Target, a TIGR00725 family protein from Desulfomonile tiedjei: MRGRALKPKIAVLGSASGLLSPEQHAKAYAVGEAIARLGGIVLTGACPGLPHDATIGARSSDGLTIGISPAAHLAGHIAEYGYPTDSNVLIFTGMGRKGRNVILVRSADACIFVGGGMGTLNEFTIALDELAANDAIGILIGSGGIADELPRLLSDYGGQPATPIVQESDPARLVERVVAHLHRRQTQ

Starting minibinder: MSEEEKQKKYEEAKAKVKKILEEGKIDVDSALGKRIAVKVLQEVHGGQVEFDEIIAMNKRIVKELR

Co-folded model of the target and the binder:
């Protein structure tokens, strides 16, 4: 029997705060655009910054976007976290940022990393541990922050991860290769 | 918001976007240009319109400034 026809869920993970360049913002937007154009669903932590850029990029290309919030409800999402509400769907975990990260990564068929700091590294280590051979990890090279350090960390400490890891400097090309891996799983 | 008010805010946003893109020599069709347009539209409308309307206006601005 052939696999199911579910749209791939692709998490976009990266800098939620800090000084971000116009180029970093544009690259995250372009990742979101590309996911939507290839028929994928954008998942994020519902946070501001680069993940929010991917959300608005996907929405600008008529894509579906889902935010996985650390808050227990909408009021806390807005007042406690100061998080945006631009996603098509918001899911409230009530688990705080770190607990939310596990849910976000486990919900994804692929994770794409753009910029980021230690919180993004946390998400990357969850992805390395949780994602399978049929999933995918994308690293946007040249996007700054922790994402530009991930190849070295993998070389030094990463062992033999089961999950394919794609590295590209071009947002659209990165997404194309990630999606191509996911389509192979559907054909077995 | 009335149709007249929406059109006024649209033209205000379009003018701001055009100025920013010209000063920065930014292509409106680029990811940077499109992102700038979304952010300006959100700012000018101050949360008064649904995000789907922001996206529709963004597509319109990109086409008109191309």
């Amino acid at each position: 029997m052939r696999g199911r026809a579910l749209k791939p869920k692709i998490a976009v993970l990266g800098s939620a705060s800090g000084l971000l360049s116009p180029e970093q913002h544009a690259k995250a937007y372009a990742v979101g655009e590309a996911i939507a154009r290839l028929g994928g669903i954008v998942l994020t932590g519902a946070c501001p910054g680069l993940p929010h850029d991917a959300t608005i990029g996907a929405r600008s290309s008529d894509g579906l976007t889902i935010g996985i919030s650390p808050a227990a409800h909408l009021a806390g999402h807005i007042a406690e976290y100061g998080y945006p509400t631009d996603s098509n769907v918001l899911i409230f975990t009530g688990m705080g940022r770190k607990g939310r990260n596990v849910i976000l990564v486990r919900s994804a068929d692929a994770c794409i990393f753009v910029g980021g700091g230690m919180g993004t590294l946390n998400e990357f280590t969850i992805a390395l541990d949780e994602l399978a051979a049929n999933d995918a990890i994308g690293i946007l090279i040249g996007s700054g922050g922790i994402a530009d350090e991930l190849p070295r960390l993998l070389s030094d400490y990463g062992g033999q991860p089961a999950t394919p890891i794609v590295q590209e400097s071009d947002p659209a090309r990165l997404v194309e290769r990630v999606v191509a891996h996911l389509h192979r799983r559907q054909t077995q | 918001m009335s149709e007249e008010e929406k059109q006024k805010k649209y033209e205000e946003a379009k003018a701001k976007v055009k100025k920013i893109l010209e000063e920065g020599k930014i292509d409106v069709d680029s990811a940077l240009g499109k992102r700038i347009a979304v952010k300006v539209l959100q700012e000018v409308h101050g949360g008064q319109v649904e995000f789907d309307e922001i996206i529709a206006m963004n597509k319109r601005i990109v086409k008109e400034l191309r």

All structures and effects on binding described here come from computation, not from experiment.

## Variant 1: K59S

Binder K59, on helix 3, forms a salt bridge with target D62. With serine in its place, the variant scores below the starting design. S59 has no steady target contact, and binder R35 stops packing against target D53. Serine is probably too short to reach D62.

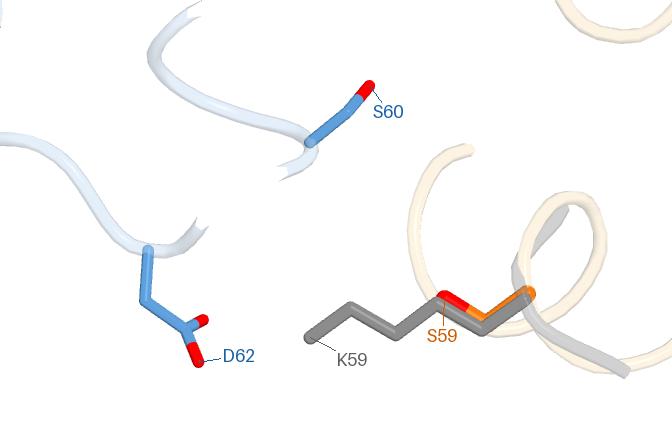
K59S beside target S60 and D62, with the old side chain in gray, the new one in orange and target residues in blue. The close-ups each come from a single predicted structure, whose polar contacts are dashed; the discussion ignores those that don't recur across predictions.

## Variant 2: A31W, L32W, I55L

On binder helix 2, A31 rests against target A26 and A30, and L32 against P22 and A26; on helix 3, I55 contacts target R59 and S60. The triple substitution is predicted to bind far worse than the starting design. It cannot be placed reliably on the target. Two tryptophans may be too bulky for this closely approached surface, although no substitution is tested alone.

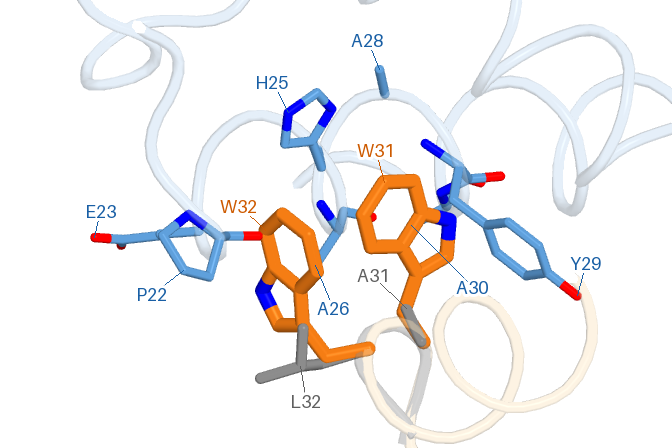
A31W and L32W laid onto the starting pose, near target P22, A26, Y29 and A30.

## Variant 3: K34W, R35N, I55S

Binder K34 lies against target Y29 and pairs with E33. Binder R35 hydrogen-bonds to target H25, contacts Y29 and pairs with D53, while binder I55 touches target R59 and S60. Replacing all three gives a much poorer predicted binder, and the starting design is kept. No dependable binding mode emerges, plausibly because two salt bridges and a hydrophobic contact are removed together.

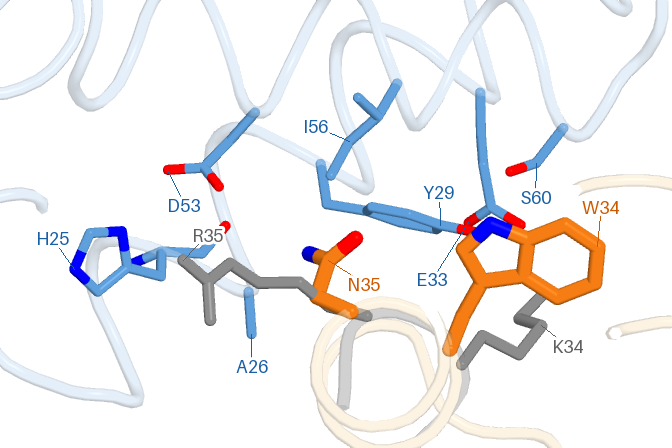
R35N and K34W laid onto the starting pose, near target H25, Y29, E33 and D53.

## Variant 4: L32A, R35Y, N58Q

Binder L32 contacts target P22 and A26, binder R35 engages target H25, Y29 and D53, and binder N58, on helix 3, only grazes target Y29 and S60. The modelled interface improves, and this variant becomes the current lead.

Y35 gives up the D53 salt bridge but keeps the H25 hydrogen bond and the packing against H25 and Y29. Q58, one methylene longer than asparagine, now hydrogen-bonds to Y29. A32 only brushes A26, and binder I55 loses its contact with target R59. Fuller engagement of Y29 may outweigh these losses, but this variant cannot apportion the credit.

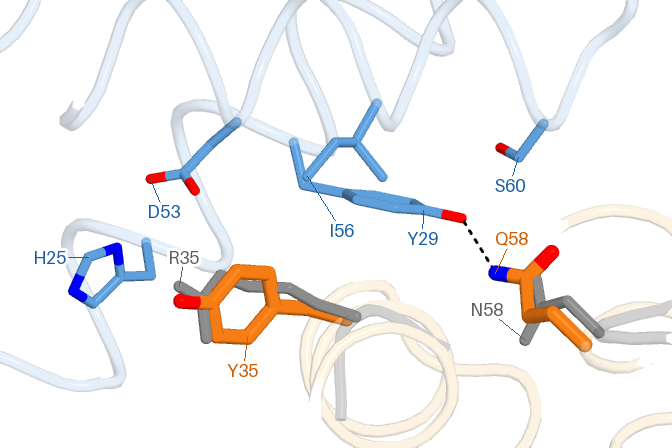
R35Y and N58Q with target H25, Y29, D53, I56 and S60.

## Variant 5: V38Y

Binder V38, on helix 2, sits against target I56. The tyrosine variant outperforms the current lead in silico and is carried forward. Y38 has the same partner, and its ring may cover that hydrophobic side chain more fully. Nearby, binder K59 gains packing against target S60 while binder I55 loses it.

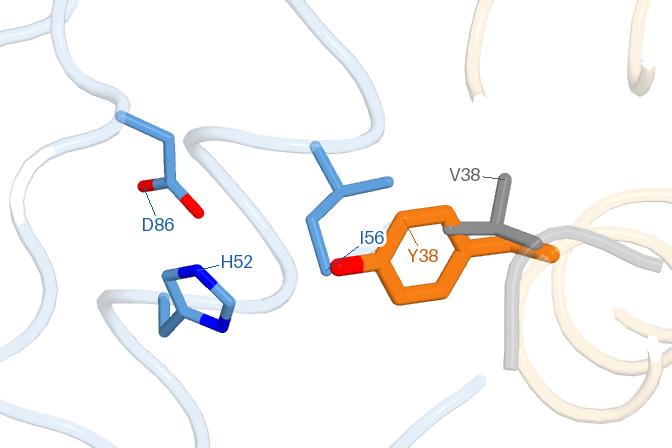
V38Y with target H52, I56 and D86.

## Variant 6: K34F

Phenylalanine replaces binder K34, which contacts target Y29 and forms a salt bridge with E33. The variant scores far below the current lead. Its position on the target is uncertain. Lysine offers a slender aliphatic stem to Y29 and a positive tip to E33, a combination that a rigid, neutral ring is unlikely to replace.

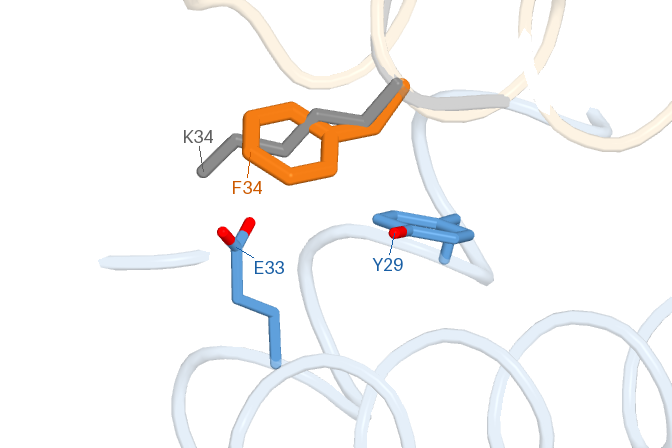
K34F with target Y29 and E33.

## Variant 7: Y35F

Binder Y35 packs against target H25 and Y29 and hydrogen-bonds to H25. Removing its hydroxyl leaves predicted binding about the same, and the current lead keeps tyrosine. F35 lacks the hydrogen bond but contacts H25, Y29 and also D53, suggesting that ring packing matters more than the hydroxyl.

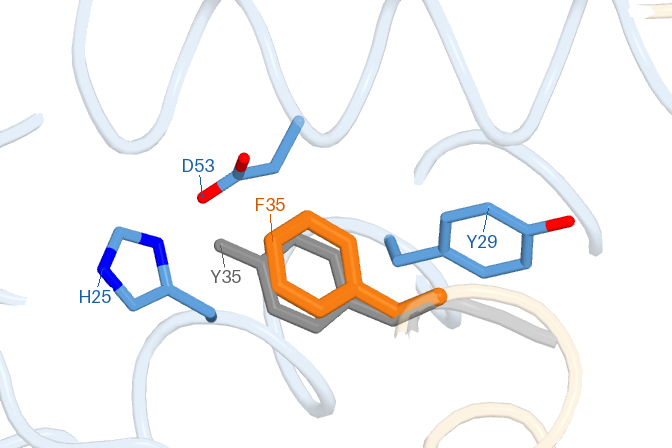
Y35F with target H25, Y29 and D53.

## Variant 8: K59Q

Binder K59 lies against target S60 and pairs with D62. The glutamine variant scores about level with the current lead and is not adopted. Q59 hydrogen-bonds to D62 and the S60 backbone, and binder I55 regains contact with S60. Taken with K59S, this suggests that a long polar side chain suffices here, even without charge.

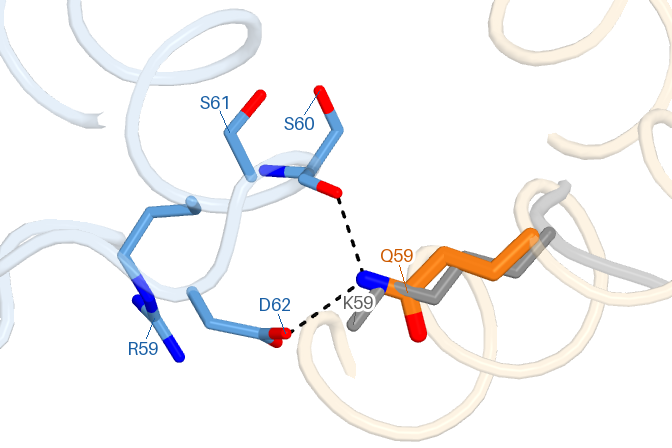
K59Q with target R59, S60, S61 and D62.

## Variant 9: A31V

The methyl group of binder A31 meets target A30. With valine here, the modelled interface deteriorates sharply. No reliable pose is found. The two helices probably approach too closely to admit a larger, branched side chain, which would also fit the result for the variant containing A31W.

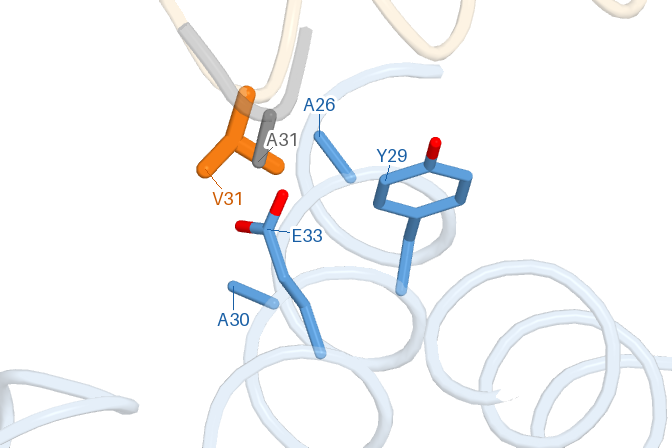
A31V with target A26, Y29, A30 and E33.

## Variant 10: Y35H

Histidine takes the place of binder Y35, the partner of target H25 and Y29. Performance in silico is essentially unchanged, so Y35 stays. H35 packs against both residues and hydrogen-bonds to target D53 instead of H25. Three different rings behave alike, pointing to their shared packing as the useful feature.

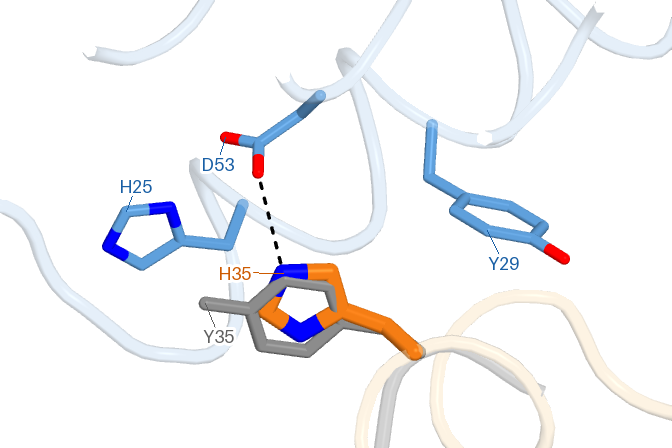
Y35H with target H25, Y29 and D53.

## Variant 11: K34Q, F51L, D52E

Binder K34 engages target Y29 and E33. On helix 3, F51 contacts target I56, R59 and D86, and D52 pairs with target R59. The combination is predicted to bind far worse than the current lead.

Q34 still lies against Y29 and hydrogen-bonds to Y29 and E33, but forms no salt bridge. L51 loses contact with R59, whereas E52 preserves its ion pair. Elsewhere, binder I55 gains packing against target R59 and binder Q58 a hydrogen bond to target S60, while the bond from binder Y35 to target H25 disappears. The lost charge at 34 and smaller side chain at 51 are plausible causes, though neither is isolated.

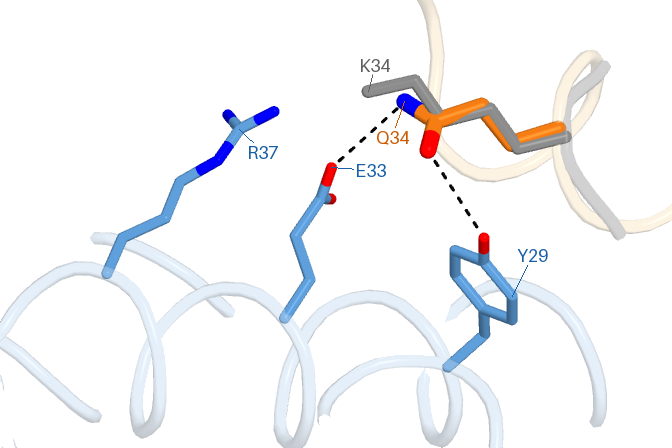
K34Q with target Y29, E33 and R37.

## Variant 12: K34W

Tryptophan alone now replaces binder K34, beside target Y29 and E33. The result is a far poorer predicted binder. As with phenylalanine, the complex cannot be modelled with confidence, supporting the inference that aromatic bulk does not make up for the E33 salt bridge.

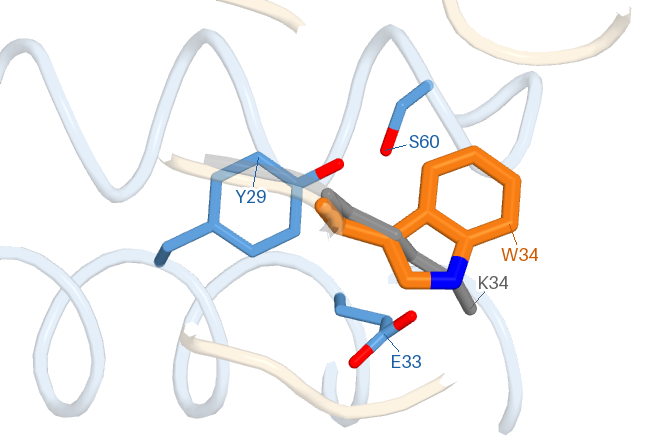
K34W with target Y29, E33 and S60.

## Variant 13: Q58N

Binder Q58 hydrogen-bonds to target Y29, and this substitution restores the starting asparagine. The variant underperforms the current lead by a wide margin in silico. N58 scarcely reaches target Y29 and S60, and binder Y35 loses both its H25 hydrogen bond and its Y29 packing. The extra length of glutamine thus matters in this background, perhaps because it holds Y29 where Y35 can meet it.

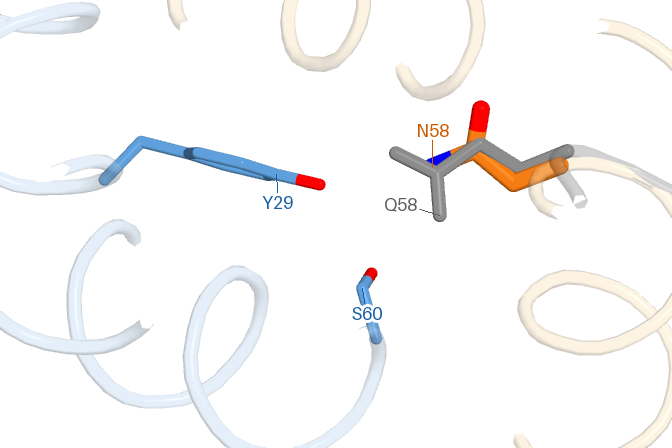
Q58N with target Y29 and S60.

## Variant 14: G24K

Binder G24, on helix 1, makes no persistent contact with the target. The lysine variant is predicted to bind better and becomes the current lead. K24 has no steady target contact either, so contacts do not explain the gain. Replacing glycine may stabilize the helix.

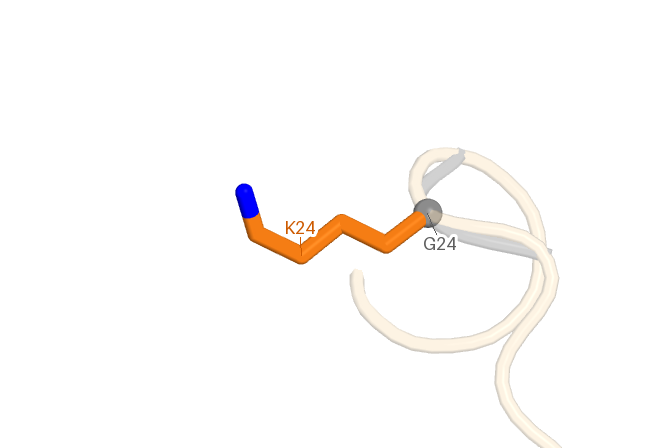
G24K, with no target residue close enough to be drawn.

## Variant 15: Q58R

Arginine replaces binder Q58, the hydrogen-bond partner of target Y29. This variant falls far below the current lead in predicted binding. Its placement is unreliable. Arginine may be too long, or its charge unsuitable near binder K34; with asparagine apparently too short, the site seems to demand a close fit.

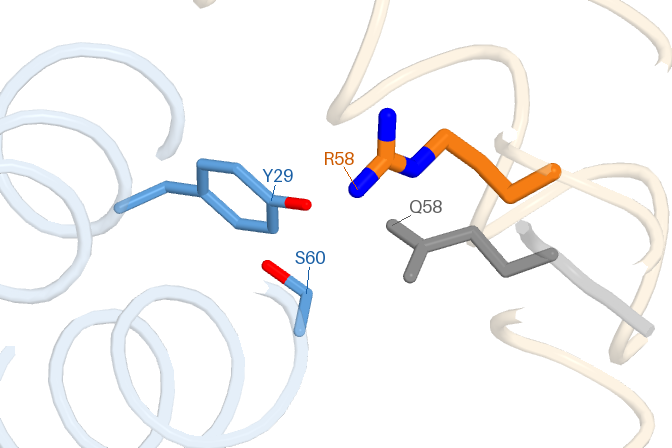
Q58R with target Y29 and S60.

## Variant 16: A32L, Y35E, Q58N

Binder A32 lightly touches target A26, binder Y35 lies against target H25 and Y29, and binder Q58 hydrogen-bonds to Y29. With all three replaced, the modelled interface deteriorates greatly, and the current lead stands. No trustworthy pose results. Q58N is very damaging alone and could account for this; glutamate at 35 may add to it by removing the ring and placing negative charge near target D53.

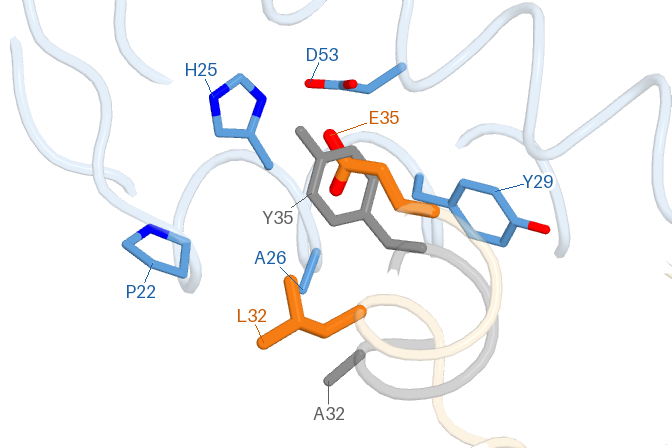
Y35E and A32L with target P22, H25, A26, Y29 and D53.

## Final design and target preferences

The best design is variant 14, carrying G24K, L32A, R35Y, V38Y and N58Q. It is predicted to bind far better than the starting design, and its interface is modelled with confidence.

Final sequence: MSEEEKQKKYEEAKAKVKKILEEKKIDVDSAAGKYIAYKVLQEVHGGQVEFDEIIAMQKRIVKELR

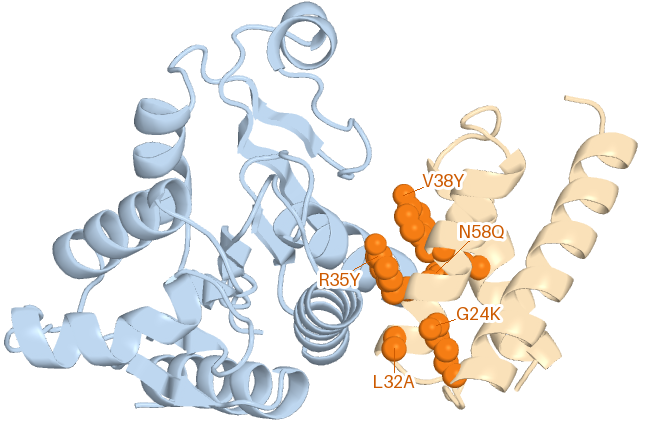
The final complex, with the target in pale blue, the binder in pale orange and side chains that differ from the start as orange spheres.

The predictions favor a binder that surrounds target Y29 with three residues: lysine at 34, which also pairs with target E33; a ring at 35 (tyrosine, phenylalanine or histidine), which also meets target H25; and glutamine at 58, which supplies a hydrogen bond. Alanine suits binder position 31 against target A30, and tyrosine is preferred to valine at 38 against target I56.

On helix 3, the favored design retains F51 against target I56, R59 and D86, D52 paired with target R59, and I55 against target S60, although none of the three is tested alone. Binder position 59 favors lysine or glutamine, long enough to reach target D62. Away from the interface, lysine is preferred to glycine at 24.

The predictions disfavor added bulk at binder position 31, aromatic residues at 34, asparagine or arginine at 58, and serine at 59.